# Nanobody contacts with a putative gamma-glutamylcyclotransferase

A helical tyrosine, offering both an aromatic ring for packing and a backbone for hydrogen bonding, marked the site on the target, a putative gamma-glutamylcyclotransferase from a Hydrogenedentes bacterium. A nanobody met this site with its three binding loops, CDR1, CDR2 and CDR3. All structures and binding outcomes were computed, not measured.

Target sequence: MNHLVFAYGTLLISGVQEAVLGRAIPGRPDRLRGYRKTTLQDGTDSFPNLAPEADGRVDGRVIEVTQDELNRIDMYEGDLYARHRVTLESGTEAWVYYS

Starting nanobody: EVQLLESGGGLVQAGDSLRLSCAASGRTFNIFLVGWFRQAPGKEREFVAAIILPKDFPYYADSVKGRFTISRDNAKNTVYLQMNSLKPEDTAIYYCAAVDVDNISDSSDESDMDYWGQGTQVTVSS

The predicted pose of the binder on its target:
Amino acid sequence: MNHLVFAYGTLLISGVQEAVLGRAIPGRPDRLRGYRKTTLQDGTDSFPNLAPEADGRVDGRVIEVTQDELNRIDMYEGDLYARHRVTLESGTEAWVYYS
Amino acid sequence: EVQLLESGGGLVQAGDSLRLSCAASGRTFNIFLVGWFRQAPGKEREFVAAIILPKDFPYYADSVKGRFTISRDNAKNTVYLQMNSLKPEDTAIYYCAAVDVDNISDSSDESDMDYWGQGTQVTVSS
């Protein structure tokens, strides 16, 4: 079974995809409404994040991954993020990572 | 603004090692990626290595895997590139570059860096 993941942060970077997944996945452009991009602080370090915002929107890309690849993304995103189910502007249902 | 300053370049013999440093200053709290690029005379700038903060997740160009190591000083805003088993082909100006977490694009092109250093020369003689 394959899964769709909406990437808006480091998973957009092909080098990160190669290291995490073993391959680059260009994906398709899409948009998530009802959120805005924010910054999650952890000490002196910053991460891409999302926060609910009624008029907000976030541009990104949808990538199609296998179950094994999804598990690798879960490990890469770690304890700071959780996986959430969303419906994108295109009508596509996908996973998205934010805190 | 963020300023990046490279150091540690020089002239060495093939087989030698060098460690490059990239010191970041200014508003560095939004930096999530620091990378190294290099440009030899008459060639396009090419990706060498990058580290994803704060987990310090490294990745490398195929041409340097096993020879180069990127790392970070946890106490300071400094990223290192340890270059071992240097070859004449590694001769280039090495640039440090960084990406601000607020400027991540959907592009897979590593040339979309937000900040660049001035570069440091590495010359490997045979």

Residues were numbered sequentially along each chain, not by an antibody scheme. At the start, CDR2 lay against that tyrosine, target Tyr76, and the helix bearing target Gly15 to Val20. CDR1 reached target Thr10 and Ser46, while CDR3 extended across target Pro48, Leu12 and Arg61. Each mutant was made from the running best, initially the starting nanobody.

## The CDR3 contact with target Arg61

The first mutant changed aspartate 106 to glycine. The aspartate had rested against target Leu12 and formed a salt bridge with target Arg61. Computed binding stayed about level, and the starting design remained the running best. Glycine only grazed Leu12, and binder Ser108 lost its hold on target Ser14, suggesting that this edge of the interface contributed little net binding in the model.

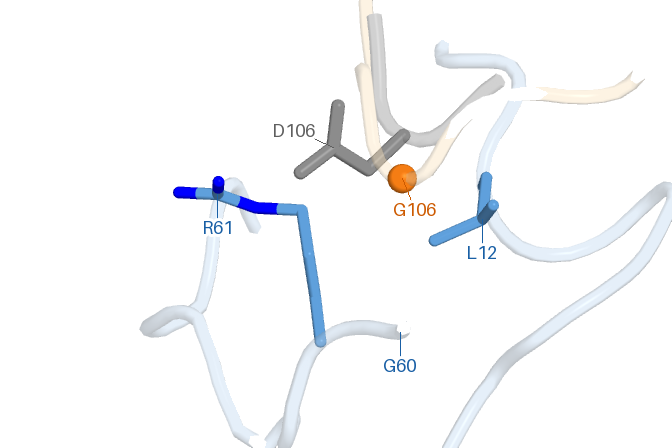
Aspartate 106 to glycine, with the old side chain in gray, the new residue in orange and target Leu12, Gly60 and Arg61 in blue. Only one of the repeated predictions is pictured each time, with dashes for its possible hydrogen bonds; the description keeps to bonds found in a majority of the models.

The next mutant combined phenylalanine 57 to leucine with aspartate 106 to lysine, replacing both the salt-bridging acid and a ring that lay against target Ala19, Val20 and Tyr76. It ranked about the same and was not kept. Neither new side chain made a lasting contact, and the nanobody shifted, bringing binder Phe32 onto target Tyr76 and binder Leu33 onto target Val16. The new contacts may have offset the losses.

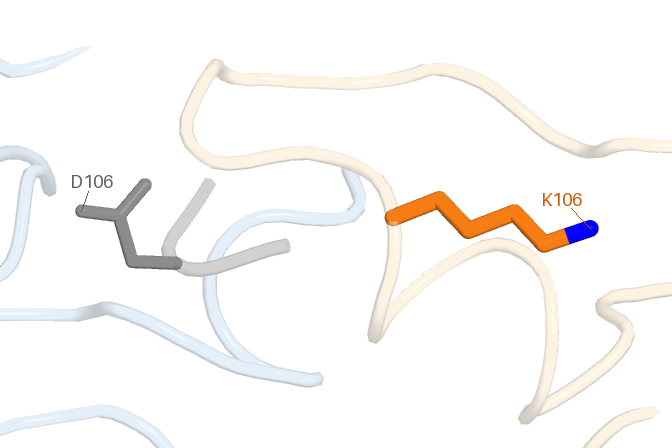
Aspartate 106 to lysine, with the old binder laid onto the new pose and no target residue close enough to draw.

## CDR1 and CDR2 around target Thr10 and Ser46

Phenylalanine 32 to tryptophan was paired with serine 108 to tyrosine. The phenylalanine had touched target Thr10 and Ile13, and the serine had made a backbone hydrogen bond to target Ser14. This mutant scored below the running best. It could not be placed reliably on the target, so crowding by either larger ring remained only a possibility.

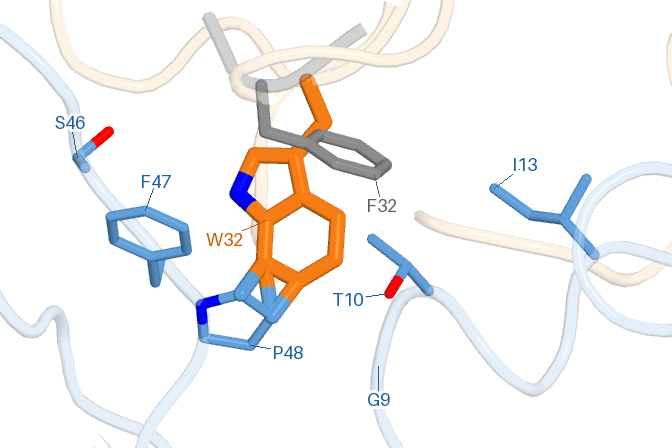
Phenylalanine 32 to tryptophan, shown with target Thr10, Ile13, Ser46, Phe47 and Pro48.

Proline 54 to serine altered a CDR2 residue that sat against target Asp45 and Phe47. The modelled interaction got stronger, and this mutant became the running best. Serine kept the same partners, while neighbouring binder Lys55 gained packing against target Tyr76 and a salt bridge to target Glu77. Binder Tyr59 also reached target Val16, although the CDR3 salt bridge to target Arg61 was lost. Removing proline's backbone constraint probably let CDR2 settle more closely against the helices.

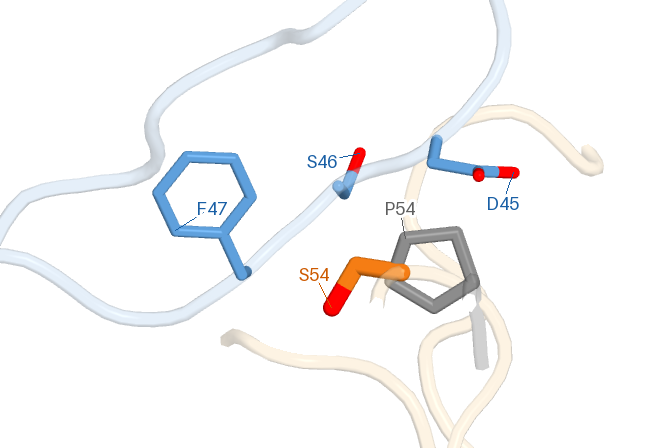
Proline 54 to serine beside target Asp45, Ser46 and Phe47.

In CDR1, asparagine 30 to threonine accompanied phenylalanine 32 to leucine. By this stage the asparagine only brushed target Thr39, Gln41 and Ser46, while the phenylalanine still lay on target Thr10 and Ile13. The pair ranked far higher, and both mutations were carried forward. Threonine lightly touched Ser46, and leucine retained the Thr10 contact. A smaller hydrophobic residue may have fitted better at position 32, but the contacts did not explain so large a gain, and neither mutation was tested alone.

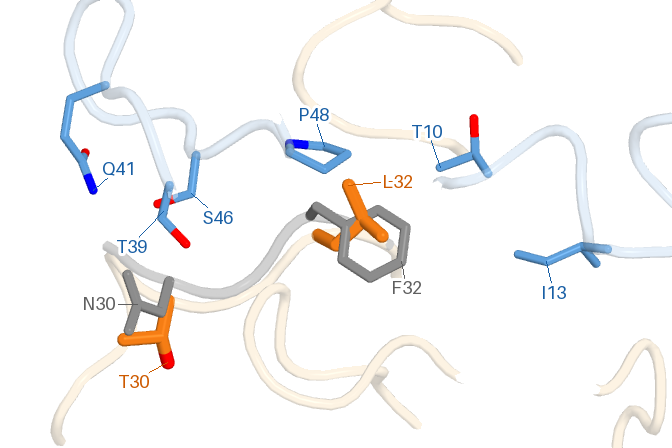
Phenylalanine 32 to leucine and asparagine 30 to threonine, with target Thr10, Ile13, Thr39, Gln41 and Ser46.

## CDR2 against the target helices

Lysine 55 to leucine came with tyrosine 59 to glutamate. Besides its salt bridge, the lysine had hydrogen-bonded to the backbone of target Tyr76 and Glu77; the tyrosine had covered target Gly15 and Val16. Computed binding went down sharply, and no dependable binding orientation emerged. Leucine could not replace the lysine's polar bonds, and glutamate would have put a charge against a nonpolar surface, so either could have been responsible.

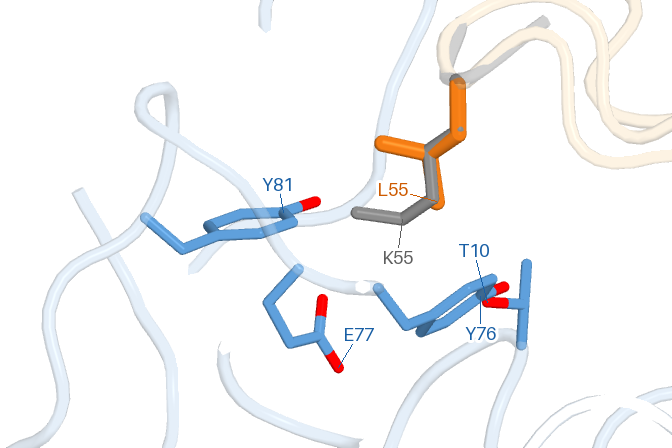
Lysine 55 to leucine, laid onto the earlier design's pose, with target Thr10, Tyr76, Glu77 and Tyr81.

Another mutant joined leucine 32 to serine, at the contact with target Thr10, and tyrosine 59 to arginine, over target Gly15 and Val16. It came out far behind in the prediction, with its placement uncertain. Both mutations put more polar side chains at packing positions, a plausible cost that could not be divided between them.

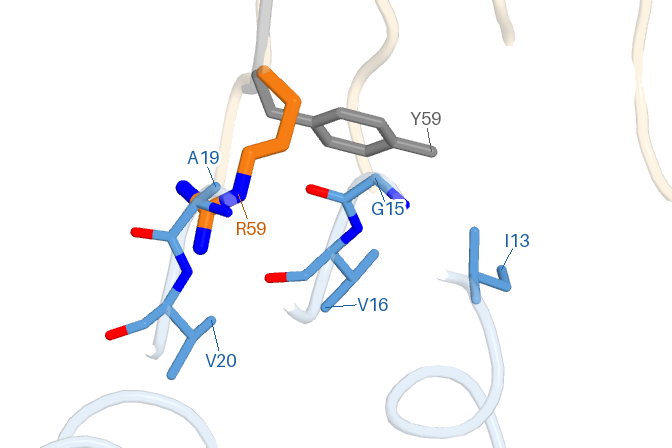
Tyrosine 59 to arginine, laid onto the earlier design's pose, with target Ile13, Gly15, Val16, Ala19 and Val20.

## The surface around target Gly9 and Thr10

Isoleucine 104 to proline changed a CDR3 residue that lay against target Gly9 and made a backbone hydrogen bond to target Lys37. The mutant scored far below the running best. Proline still touched Gly9, but the hydrogen bond was gone. Its constrained ring and lack of an amide hydrogen probably suited this stretch of loop poorly.

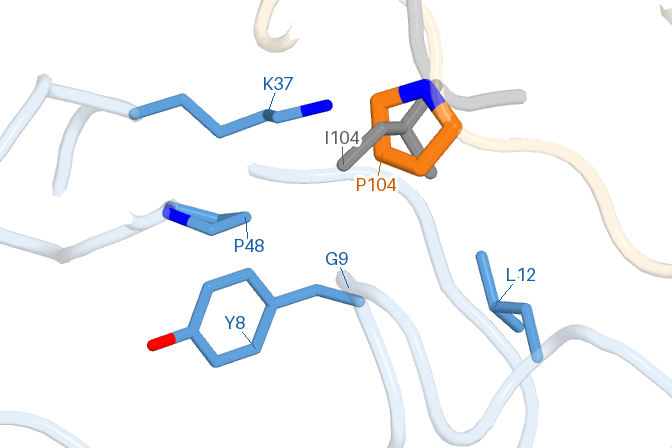
Isoleucine 104 to proline among target Tyr8, Gly9, Leu12, Lys37 and Pro48.

Leucine 32 to arginine was tested with serine 107 to tyrosine. The leucine had contacted target Thr10, whereas the serine had no regular partner. The modelled interaction became much weaker. Although the tyrosine reached target Leu12 and hydrogen-bonded to target Arg61, the new arginine only skimmed the surface. Binder Val101 lost target Thr39 and Phe47, and binder Lys55 lost its bond to the target Tyr76 backbone. Gains at the edge apparently could not repay disruption at the centre.

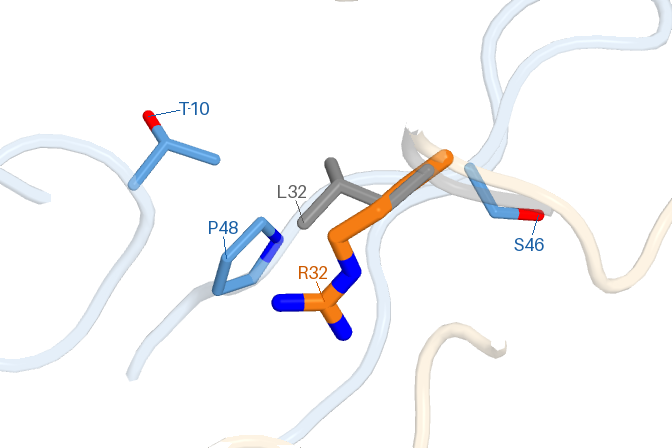
Leucine 32 to arginine near target Thr10, Ser46 and Pro48.

Tyrosine 59 to alanine and isoleucine 104 to tyrosine together altered the contact with target Gly15 and Val16 and that with target Gly9 and Lys37. The mutant ranked far lower and yielded no trustworthy arrangement of the complex. Lost helix coverage at position 59, excess bulk at 104, or both may have been the cause.

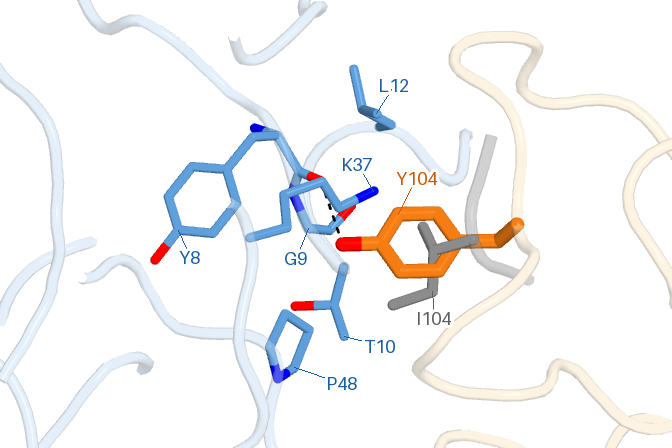
Isoleucine 104 to tyrosine, shown with target Gly9, Thr10, Leu12, Lys37 and Pro48.

Phenylalanine 29 to isoleucine was combined with isoleucine 52 to asparagine. The phenylalanine's backbone had bonded to target Ser46, and binder Ile52 had nestled against target Thr10 and Val16. Computed binding fell steeply. In a shifted pose, both sets of contacts disappeared, the asparagine merely grazed target Tyr76, and binder Lys55 lost its salt bridge. A polar amide was probably a poor substitute for hydrophobic packing, though the lost Ser46 bond may also have mattered.

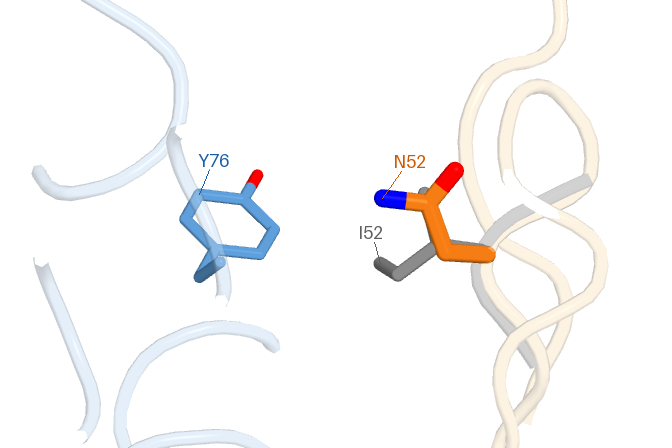
Isoleucine 52 to asparagine near target Tyr76, with the old binder laid onto the new pose.

Within CDR3, valine 101 to arginine was paired with isoleucine 104 to leucine. The valine had fitted against target Thr39, Ser46, Phe47 and Pro48, and the isoleucine had engaged target Gly9 and Lys37. This mutant finished far behind in the prediction. Arginine hydrogen-bonded to Ser46 but left Phe47 and Pro48, while leucine gained target Ile13 and lost the Lys37 bond. The nanobody moved, and binder Asp102 lost its bond to target Thr39, suggesting that the original branched side chains had helped seat the loop.

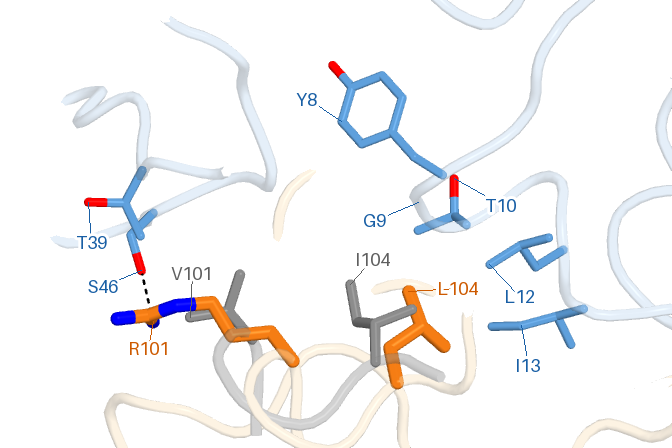
Isoleucine 104 to leucine and valine 101 to arginine, with target Gly9, Ile13, Thr39 and Ser46.

## The helix face at target Gly15 and Val16

Tyrosine 59 to serine, made alone, replaced the ring over target Gly15 and Val16. The mutant ranked far below the running best, and its position on the target was unresolved. A hydroxyl group was evidently not enough. Because glycine leaves a helix backbone exposed, a broad, flat ring probably suited this patch especially well.

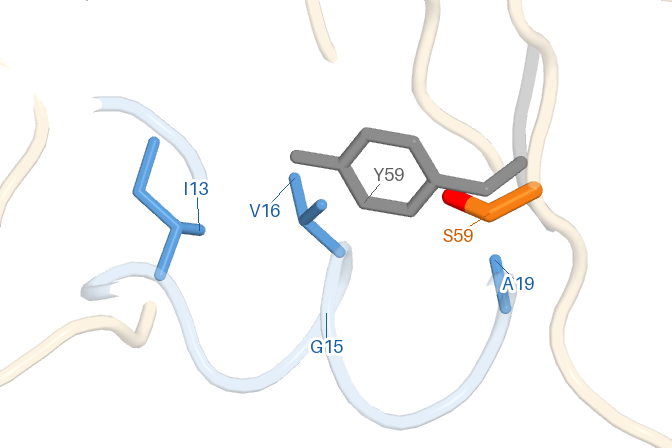
Tyrosine 59 to serine beside target Ile13, Gly15, Val16 and Ala19.

Tyrosine 59 to leucine, on the same patch, was then combined with aspartate 106 to alanine, where the aspartate had touched target Leu12, Gly60 and Arg61. Computed binding dropped by a wide margin. Leucine still covered target Gly15 and Val16 and added Ala19, and the alanine backbone bonded to target Arg61, but binder Lys55 lost its bond to target Tyr76. Since position 106 had earlier tolerated glycine, loss of the aromatic ring was the likelier cause.

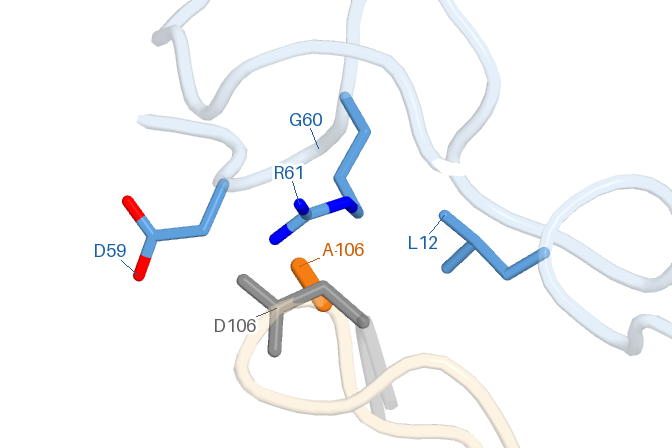
Aspartate 106 to alanine with target Leu12, Asp59, Gly60 and Arg61.

## CDR1 along the target strands

Phenylalanine 29 to serine came with threonine 30 to arginine. Both old residues had met target Ser46, the first through a backbone hydrogen bond and the second only faintly. The mutant scored above the running best and replaced it. Serine preserved the bond, arginine lightly touched target Thr39 and Ser46, and binder Tyr59 gained target Ile13. Polar residues may have suited this loosely packed edge, but the contacts gave no clear reason to credit either mutation.

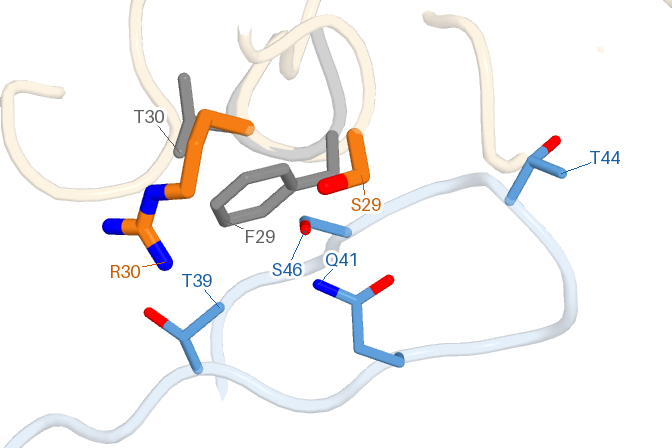
Phenylalanine 29 to serine and threonine 30 to arginine, with target Thr39, Gln41, Thr44 and Ser46.

Serine 29 to glycine removed the side chain from the residue bonded to target Ser46. The modelled interaction was essentially unchanged, so serine was retained. The backbone bond persisted and binder Ile104 gained target Thr10, consistent with position 29 acting mainly through its backbone.

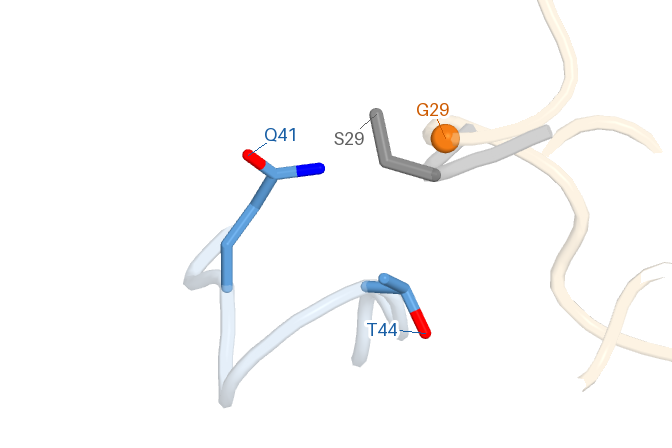
Serine 29 to glycine near target Gln41 and Thr44.

## Hydrophobic patches at target Val20 and Phe47

Phenylalanine 57 to valine shortened the side chain spanning target Ala19, Val20 and Tyr76. Computed binding went down. Valine reached only Tyr76, and contacts gained elsewhere did not make up the difference. It was probably too short to bridge the two helices; the earlier leucine had been tolerated alongside another mutation and in a shifted pose.

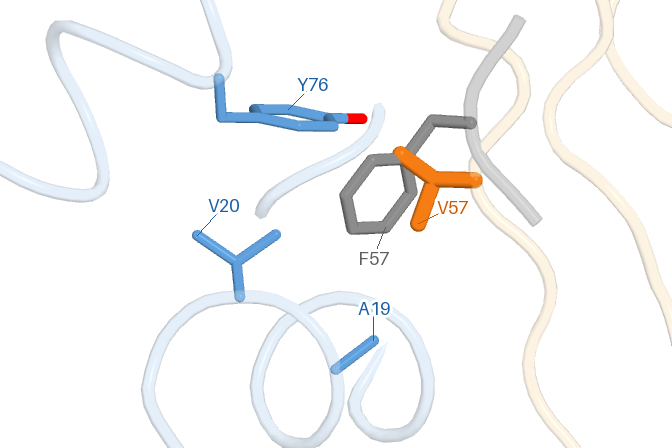
Phenylalanine 57 to valine with target Ala19, Val20 and Tyr76.

Isoleucine 52 to asparagine and phenylalanine 57 to proline jointly changed that bridging residue and the one resting on target Thr10 and Val16. The mutant ranked much lower, with no reliably defined complex. Stripping hydrophobic surface from CDR2 was a likely cause, and proline may also have distorted the backbone.

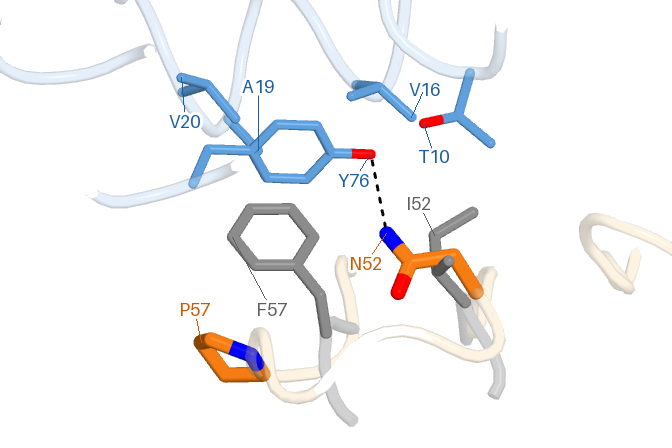
Isoleucine 52 to asparagine and phenylalanine 57 to proline, with target Thr10, Val16, Ala19, Val20 and Tyr76.

Serine 29 to isoleucine was paired with valine 101 to proline. The serine backbone had bonded to target Ser46, and the valine had lain across target Thr39, Ser46, Phe47 and Pro48. The pair came out behind in the prediction. Isoleucine traded the bond for contact with target Thr44, and proline lost Phe47 and Pro48. These losses seemingly outweighed new hydrogen bonds from binder Arg30 to target Thr39 and Gln41.

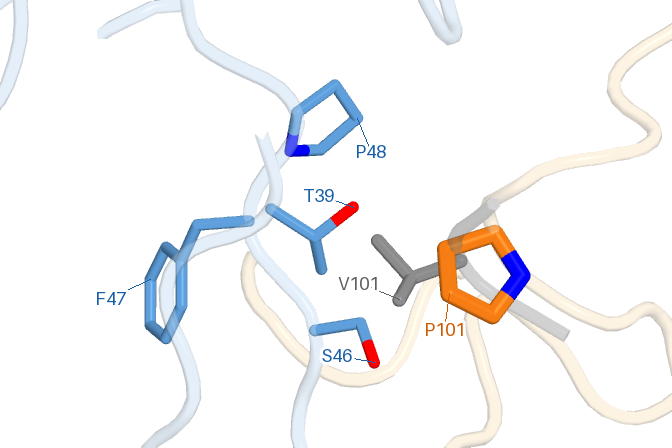
Valine 101 to proline with target Thr39, Ser46, Phe47 and Pro48.

## The whole interface

The best design overall carried phenylalanine 29 to serine, asparagine 30 to arginine (by way of threonine), phenylalanine 32 to leucine and proline 54 to serine. It ranked far higher than the start, and its interface was predicted with confidence.

Final nanobody: EVQLLESGGGLVQAGDSLRLSCAASGRTSRILLVGWFRQAPGKEREFVAAIILSKDFPYYADSVKGRFTISRDNAKNTVYLQMNSLKPEDTAIYYCAAVDVDNISDSSDESDMDYWGQGTQVTVSS

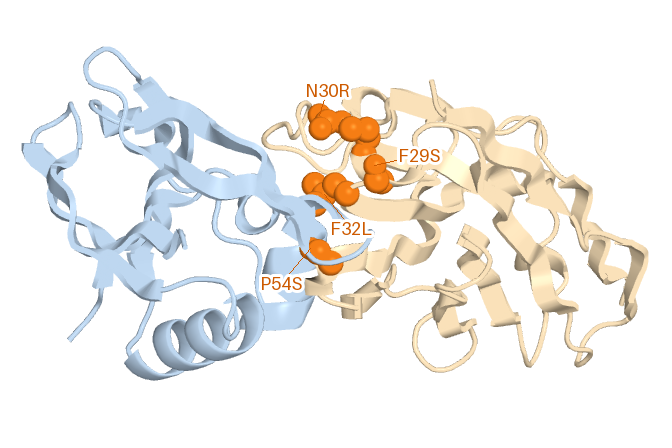
The final complex, with the target in pale blue, the binder in pale orange and side chains that differ from the start as orange spheres.

The predictions favored a binder that covered the target helices with CDR2: tyrosine at 59 over target Ile13, Gly15 and Val16, phenylalanine at 57 across target Ala19, Val20 and Tyr76, and isoleucine at 52 against target Thr10 and Val16. Serine was preferred to proline at 54, beside a lysine at 55 that engaged target Tyr76 and Glu77. In the other loops, they favored medium or compact aliphatic side chains: leucine at 32 on target Thr10, valine at 101 on target Phe47 and Pro48, and isoleucine at 104 on target Gly9. Single mutations supported the preferences at 54, 57, 59 and 104, whereas the others rested on paired changes.

Binder position 29 appeared to need only its backbone bond to target Ser46, and the salt bridge from position 106 was dispensable. The predictions disfavored removing the ring at 59, shortening 57 to valine and placing proline at 104. Less directly, they argued against polar or very bulky residues at the aliphatic positions, isoleucine at 29, proline at 101 and loss of the positive charge at 55.